Researcher: The target is a DUF2927 domain-containing protein from Sphingomonas, possibly just one domain of it: MRSGLVRFWLAAAASVLAAGSAAAQQAPDDEVTVTGQREIPPKVAQRYVAEISAGVDGQLTRFRVPVCPTVIGIADDYARIIAKRIRAVARDVGAPLADANCRGNLVVIFAKDGDALIKQMRAKTPRIFEGVDDVDLKRAFREGPVHAWNTTEILNEDGQRPTGGTMTVKSASILYLPTQQAISGSMIVLDHEATLGKTLNQLGDYVAMRALAGALPPRKGVPADTILTLFDATDTLPPQLSAVDRSYLRGLYHTSPMMKGRVAKGRISRQIQNDAKERAGVN

The starting design is a 66-residue minibinder: MSEDDAQIRISEKSFDSAFKKALEKLLKKLDDSGGHFFRKLKNFLLLFFDFLKKDDKKDDKKDKKK

Here is the predicted structure of the unmutated complex.
């Protein structure tokens, strides 16, 4: 009886402590993800930025020329609504935006078989992949419902191309590089079947996030809502660009294009936190 | 324009329209004087457009040889 009571108390105490610890560990992350109107802990913002951001040669990339969305492979009225949504996102976040009669440098293709199309592109028009970072190219050829990649080019501080022209290069600093990696074009291929039942708003926002920032669907779960999970096999789909997504894009387009990527990520993480504090009404 | 338009859902019918006309308009905007990206895009879209035309019937005017 005495040893049975001791074992029972030890087992009960361990179970109570374990249950309490598990409950305490889960509440903060779930609450932040669900509400969206609360402050975002620094660690959550940092994990979000780390999971979705990508760089080229140690810099985050962005459009430095006016963005001109062009949507093909779908009904003209739907294509126009999607392009209008991409333009609305670009305007809201401070990306450069072309007038209506522009040449498409952000191209969305709705295709019956995106895997086959991208293989055909490689076989017959391989030059379309020139200027794509090697890591991004490997991602673009991965089988799936979406194929997305950006072409980039090196520009000087004044936004001028090197090679074959005059280029002035300023000295680097601990925060800046003497050049910038700029997006010159964006390509997104969407499978017909994967888009069924999704809204034009969801598709426009997803494309805007992928194209304007070269942002990646998170490989691990992130505790913040994001449009980047739109094509994940989940029961709940993001309805639109999240507040955190918008803060990321605004942060990206309001940091110097010359800034080192690690420094820019830190500033964008702070932008996300500050914007969430403002939305929550905390001063 | 309308918030209701943004909530339109994709269906199989979304792909049945004559999007080839929109592609033709795009190709006309991609002249030969464009930068590196626009030139490469034009070459791809010309091949893609030719593929789509092969699935369509011939132009009506040439089939009527009299």
């Amino acid at each position: 009886m005495r040893s049975g009571l001791v074992r029972f108390w030890l087992a009960a105490a361990a179970s109570v402590l374990a249950a309490g610890s598990a409950a305490a560990q889960q509440a903060p992350d779930d609450e932040v993800t669900v509400t969206g109107q609360r402050e975002i802990p620094p660690k959550v913002a940092q994990r979000y930025v780390a999971e979705i951001s990508a760089g080229v040669d140690g810099q985050l990339t962005r459009f430095r020329v006016p963005v001109c969305p062009t949507v093909i492979g779908i009904a003209d009225d739907y294509a126009r609504i999607i392009a209008k949504r991409i333009r609305a996102v670009a305007r809201d976040v401070g990306a450069p935006l072309a007038d209506a009669n522009c040449r498409g440098n952000l191209v969305v293709i709705f295709a019956k078989d995106g895997d086959a199309l991208i293989k055909q592109m490689r076989a017959k028009t391989p030059r379309i992949f020139e200027g794509v970072d090697d890591v991004d190219l490997k991602r673009a050829f991965r089988e799936g419902p979406v194929h997305a990649w950006n072409t980039t080019e090196i520009l000087n501080e004044d936004g001028q191309r090197p090679t074959g022209g005059t280029m002035t290069v300023k000295s680097a600093s601990i925060l800046y590089l003497p050049t910038q990696q700029a997006i010159s074009g964006s390509m997104i291929v969407l499978d017909h079947e994967a888009t069924l039942g999704k809204t034009l708003n969801q598709l426009g926002d997803y494309v805007a996030m992928r194209a304007l920032a070269g942002a990646l669907p998170p490989r691990k779960g992130v505790p913040a809502d994001t449009i980047l999970t739109l094509f994940d096999a989940t029961d709940t789909l993001p309805p639109q660009l999240s507040a955190v997504d918008r803060s990321y894009l605004r942060g990206l387009y309001h940091t110097s294009p010359m800034m080192k990527g690690r420094v820019a990520k830190g500033r964008i993480s702070r932008q996300i936190q500050n914007d969430a504090k403002e939305r929550a009404g905390v001063n | 324009m309308s918030e209701d338009d943004a909530q339109i859902r994709i269906s199989e019918k979304s792909f049945d329209s004559a999007f080839k006309k929109a592609l033709e308009k795009l190709l006309k905007k991609l002249d030969d004087s464009g930068g590196h990206f626009f030139r490469k895009l034009k070459n791809f879209l010309l091949l893609f457009f030719d593929f789509l035309k092969k699935d369509d019937k011939k132009d009506d005017k040439k089939d009527k040889k009299k």

Where does it sit?

Modeller: The binder's opening loop runs along target residues T195 to N201 and past Y78 and I74. Its first helix lies by target T70 and I72, and its second covers a largely hydrophobic surface around target L117, I128 and M187. All structures and binding effects here are computed estimates that only experiments could confirm. Each mutant is built on the incumbent, the best design so far, and compared with it.

Researcher: Can the S11->A/F37->T/F44->T mutant out-bind the starting design?

Modeller: No, it is predicted to fall short, and it has no reliable pose. Binder S11 only grazes target L196, but in the second helix F37 rests on target N105, G185 and M187, and F44 on L117, M121 and T125. Threonine is probably too small and polar to replace those rings, though the three edits can't be separated.

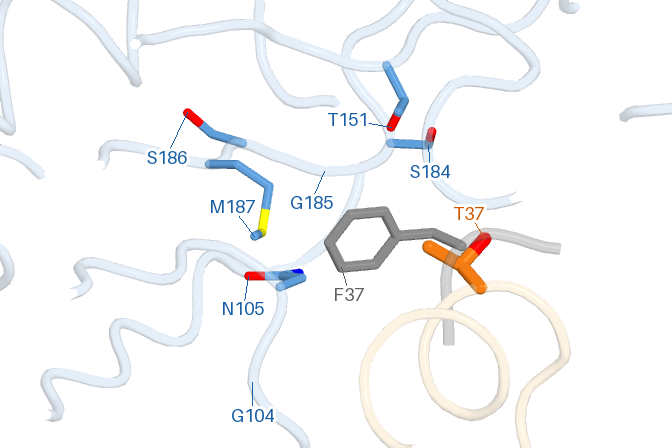
The F37->T edit near target N105, G185 and M187, with the old side chain gray, the new one orange and target residues blue. Here and below, any dashes link polar atoms that lie close in one sampled model; the text goes by what most predictions agree on, which may be fewer bonds.

Researcher: Is I8->T/I10->D/F15->Y likely to hurt the interaction?

Modeller: Yes, it likely does, and its placement is uncertain. All three positions are in the opening loop. Binder I8 lies against target Y78 and L200, I10 against T195, L196, L200 and L203, and F15 against I74, F110 and H192. Each edit adds polarity to a hydrophobic contact, and burying aspartate's charge could be especially costly.

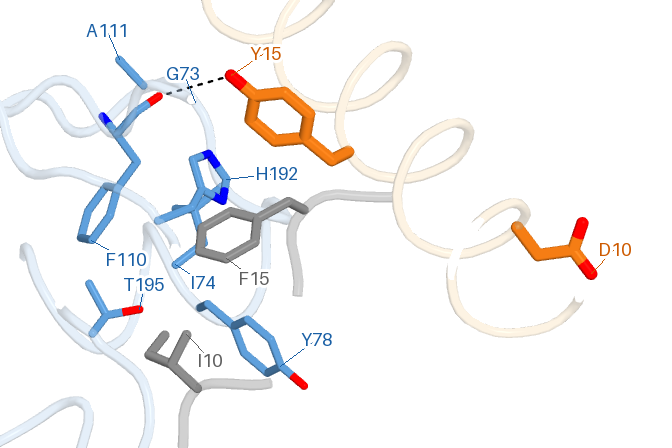
The F15->Y and I10->D edits, with target I74, Y78, F110, H192 and T195.

Researcher: What's the binding outcome of S2->E/I10->R/L26->M?

Modeller: A predicted reduction, again without a trustworthy pose. Binder S2 has no stable contact to lose, and L26, in the first helix, leans on target T70. I suspect position 10, since mutants with either charge among those target leucines fare worse, but both carry other edits too.

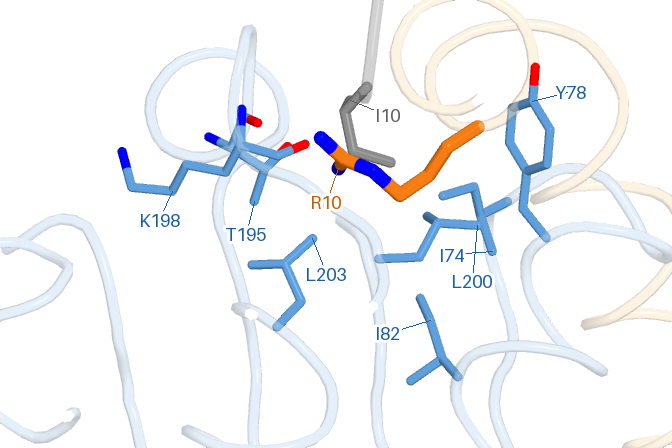
The I10->R edit laid onto the earlier design's pose, with target T195, K198, L200 and L203.

Researcher: What does R9->W/F44->M do to affinity?

Modeller: It is predicted to lower it. Binder R9, in the loop, hydrogen-bonds to the backbone of target G197 and lies along T199, an arrangement that rigid tryptophan may not reproduce. Methionine keeps position 44 hydrophobic but lacks the flat ring. With no dependable pose, either edit could be responsible.

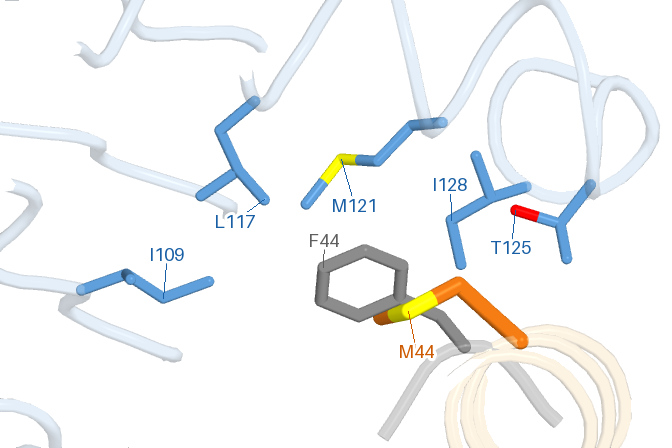
The F44->M edit, with target L117, M121, T125 and I128.

Researcher: Explain what F44->Q/L47->Y does to binding.

Modeller: It is expected to impair binding, and the binder can't be placed with confidence. Glutamine brings a polar amide to the spot facing target L117 and M121. One helical turn along, tyrosine replaces a leucine resting on target K124 and T125. Every replacement of binder F44 so far belongs to a worse mutant, which suggests the ring matters without isolating it.

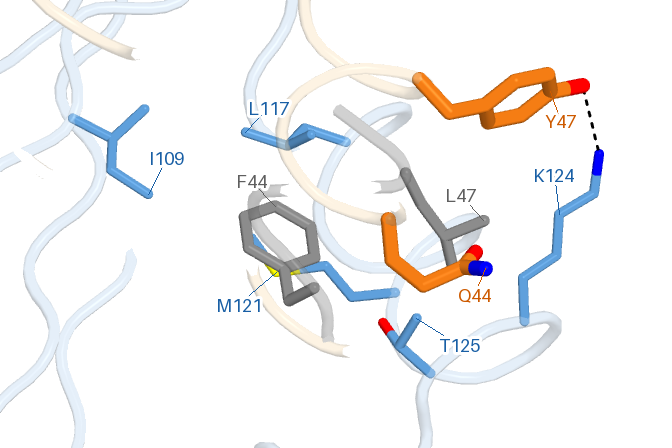
The F44->Q and L47->Y edits, with target L117, M121, K124 and T125.

Researcher: Can the E3->F mutant out-bind the incumbent?

Modeller: No, the prediction is roughly a tie. Near the binder's N-terminus, neither glutamate nor phenylalanine keeps a contact with the target, so the ring presumably has nothing to bury itself against. The starting design stays.

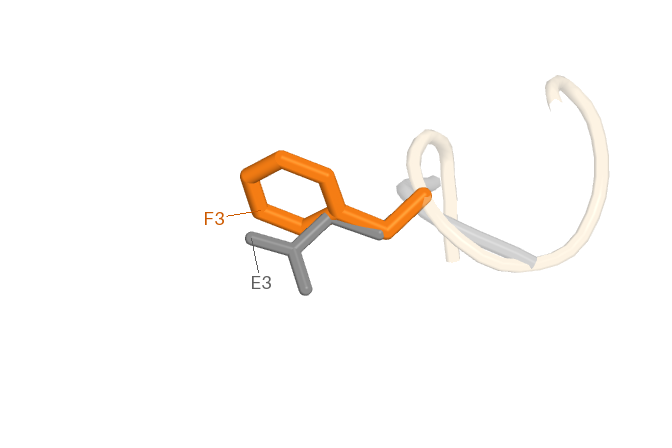
The E3->F edit, with no target residue close enough to be drawn.

Researcher: Would R9->P/L26->V harm the interaction?

Modeller: Yes, it likely would, and no convincing pose emerges. Proline can't supply binder R9's hydrogen bond to target G197. It also constrains the backbone between I8 and I10, which form main-chain hydrogen bonds with target L200, G197 and K198. Valine is shorter than the leucine reaching target T70 and less suited to a helix, so both edits are plausible causes.

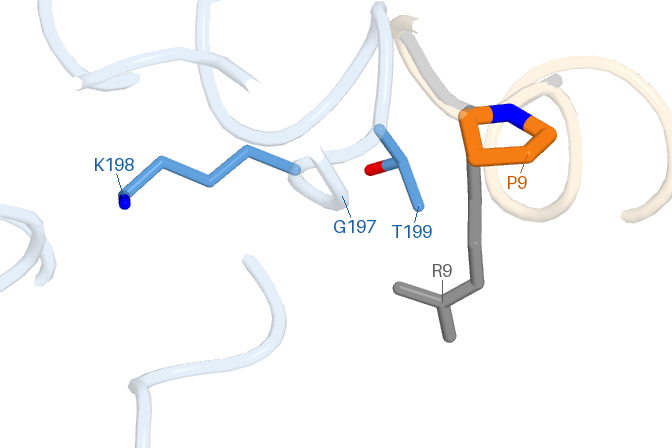
The R9->P edit, with target G197, K198 and T199.

Researcher: What's the binding outcome of S11->E/A22->Q?

Modeller: A predicted improvement, making this the incumbent. Binder A22, in the first helix, hardly reaches target D76. Glutamine hydrogen-bonds to D76 and to the backbone of target G73 and I74, while lying against I72. Its amide can both donate and accept hydrogen bonds, which suits exposed backbone. Nearby, binder S17 gains contact with target I74 and F19 with I72, although F38 loses G104. Binder E11 merely brushes target Y78 and L196, so Q22 looks the likelier contributor, though it isn't tested alone.

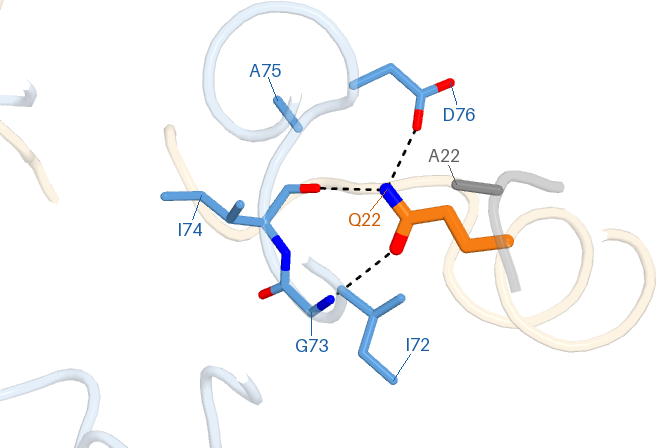
The A22->Q edit, with target I72, G73, I74 and D76.

Researcher: What does E3->F/K40->R do to affinity?

Modeller: It raises the predicted affinity, and both edits carry forward. Binder F3 still has no lasting contact. In the second helix, R40 keeps lysine's salt bridge to target E130 and its contacts with R127 and I128, but brings its positive charge close to R127. The earlier tie for E3->F points toward arginine, yet the contacts don't explain the gain.

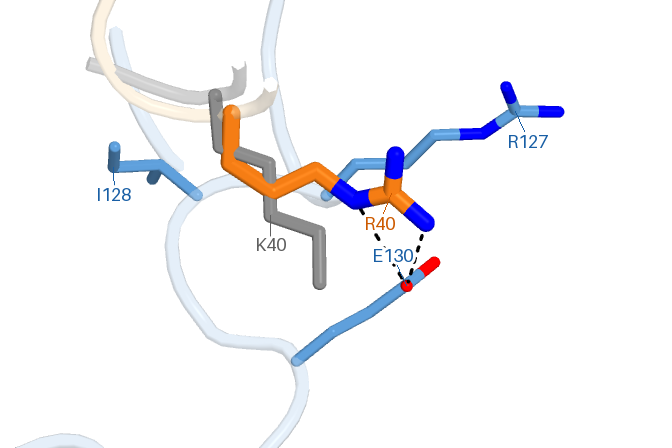
The K40->R edit, with target R127, I128 and E130.

Researcher: Explain what F15->S/R40->H does to binding.

Modeller: It impairs binding in the prediction, and the binder adopts a different pose. Serine keeps none of binder F15's contacts with target I74, F110 and H192. Histidine at 40 touches target T125, R127 and I128 but has no salt bridge to E130. Losing the ring may unseat the loop, though the shifted pose makes blame hard to assign.

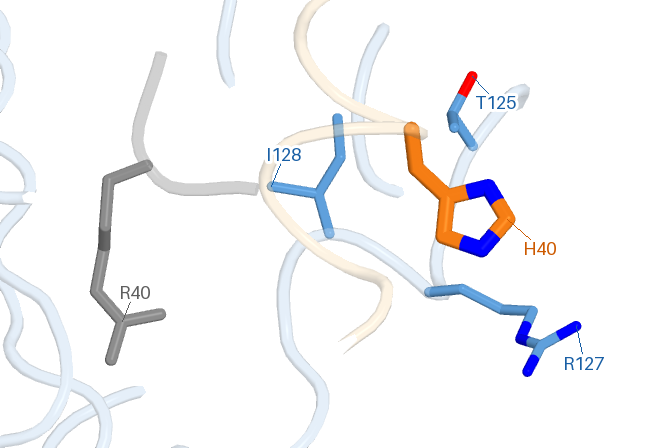
The R40->H edit, with the old binder laid onto the new pose beside target T125, R127 and I128.

Researcher: Can the D31->Y/R40->S/L47->F mutant out-bind the incumbent?

Modeller: Yes, it is predicted to, and it takes over despite giving up two salt bridges. Binder D31, in the loop between the helices, pairs with target R103, whereas tyrosine finds no consistent contact. S40 drops the bridge to target E130, but removes the like charge beside R127 and hydrogen-bonds to that residue's backbone. F47 covers target K124 and T125, as leucine does. Less repulsion or a broader hydrophobic face might help. Either way, these salt bridges appear dispensable.

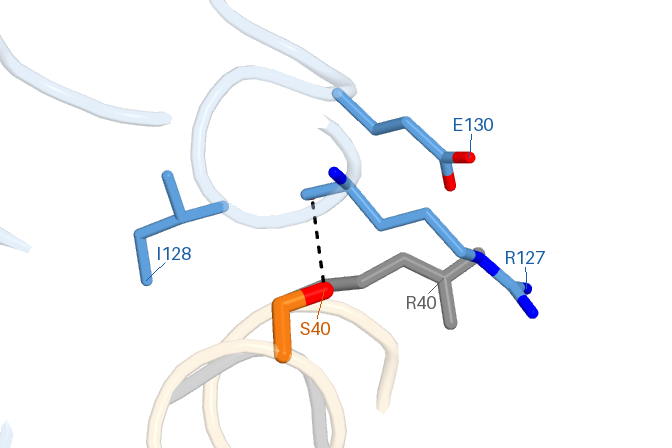
The R40->S edit, with target R127, I128 and E130.

Researcher: Is L23->I/L41->A likely to hurt?

Modeller: Yes, the predicted loss is large. Binder position 23, in the first helix, only skims target I72 with either side chain. L41, in the second helix, nestles against target V107, I128 and M187, and alanine loses all three. Binder F47 gains target Q120 and F48 gains I109, without making up the difference. A gap left in that hydrophobic patch is the likeliest explanation.

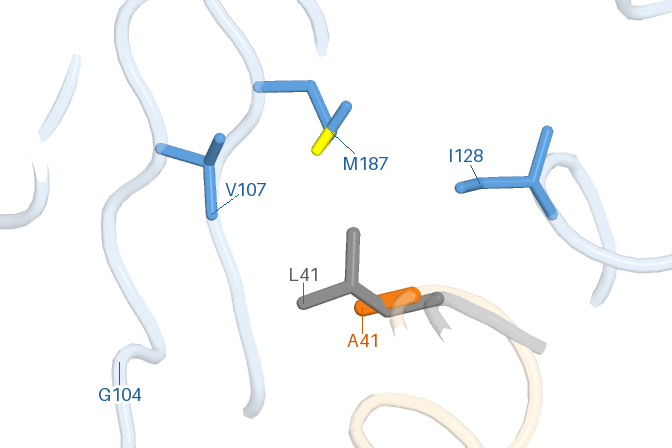
The L41->A edit, with target V107, I128 and M187.

Researcher: What's the binding outcome of F48->W?

Modeller: A computed improvement, from a single edit, and it becomes the incumbent. In the binder's second helix, phenylalanine touches target L117, while the larger tryptophan reaches I109 too, probably filling that hydrophobic surface better. Farther off, the backbone of binder K28, K29 and L30 gains hydrogen bonds to target R103 and G104. Meanwhile binder F37 loses target N105, F38 loses R103, and S40 loses its hydrogen bond to R127, so the benefit may not be purely local.

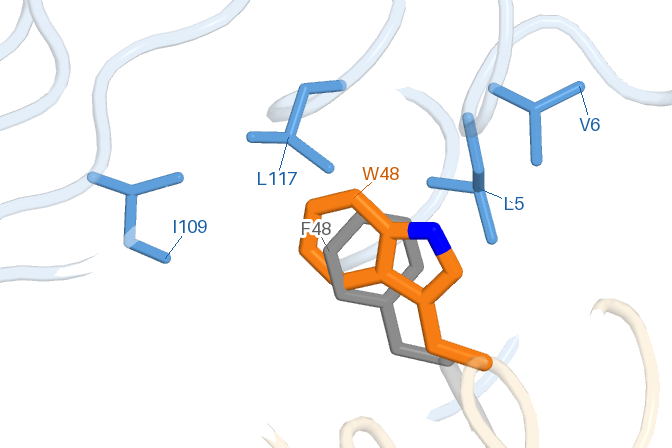
The F48->W edit, with target I109 and L117.

Researcher: What does Q7->I/L26->I/F47->Y do to affinity?

Modeller: It lowers the predicted affinity sharply, even though several contacts appear. Binder I26 adds target I72 to T70, Y47 keeps K124 and hydrogen-bonds to Q120, L41 regains V107, and W48 reaches Q120. However, I7 loses glutamine's faint touch on target T199 and N201, and binder A6 loses its backbone hydrogen bond to N201. Binder S17 and F19 also lose target I74 and G73. A loosened opening loop may outweigh the gains, but no edit is isolated.

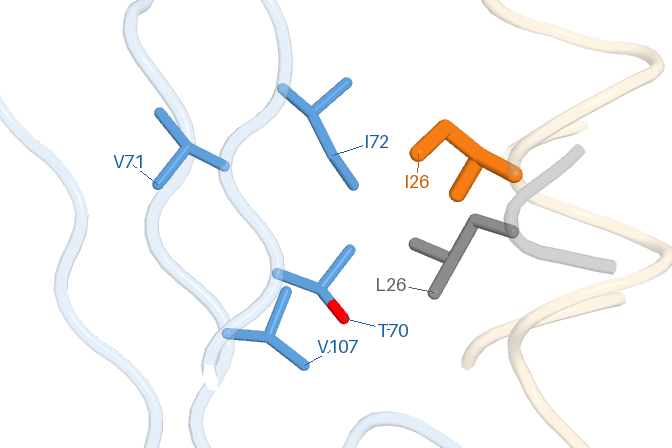
The L26->I edit, with target T70, V71, I72 and V107.

Researcher: Which design comes out best overall?

Modeller: The F48->W mutant, which carries E3->F/S11->E/A22->Q/D31->Y/K40->S/L47->F/F48->W relative to the start. It is predicted to bind far better than the starting design, with a confidently modelled interface in which binder Y31 now lies against target R103 and N105.

Its sequence is: MSFDDAQIRIEEKSFDSAFKKQLEKLLKKLYDSGGHFFRSLKNFLLFWFDFLKKDDKKDDKKDKKK

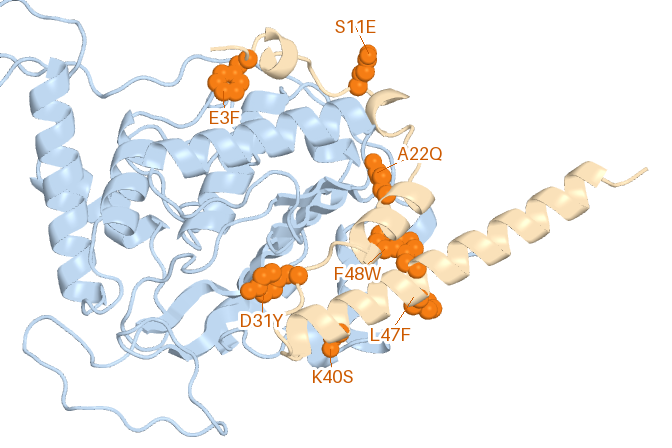
The final complex, with the target pale blue, the binder pale orange and side chains that differ from the start shown as orange spheres.

Researcher: So what does this target want from a binder?

Modeller: The predictions favor two hydrophobic anchors. One is the binder's loop, with aliphatic I8 and I10 against target Y78, L200 and L203, F15 against I74 and H192, and R9 beside G197, all held by backbone hydrogen bonds. The other is the second helix, with aromatic F37 and F44, leucine at 41 and tryptophan at 48 covering target M187, I128, L117 and I109. Between them, an amide at binder position 22 suits target D76 and the neighboring backbone, while positions 31 and 40 need no charge.

Much of the evidence comes from combined edits, but the predictions argue against charge at binder position 10, proline at 9, and smaller or more polar side chains at 8, 15, 37, 41 and 44. Both mutants with tyrosine at 47 also fare worse, so phenylalanine is the safer choice there.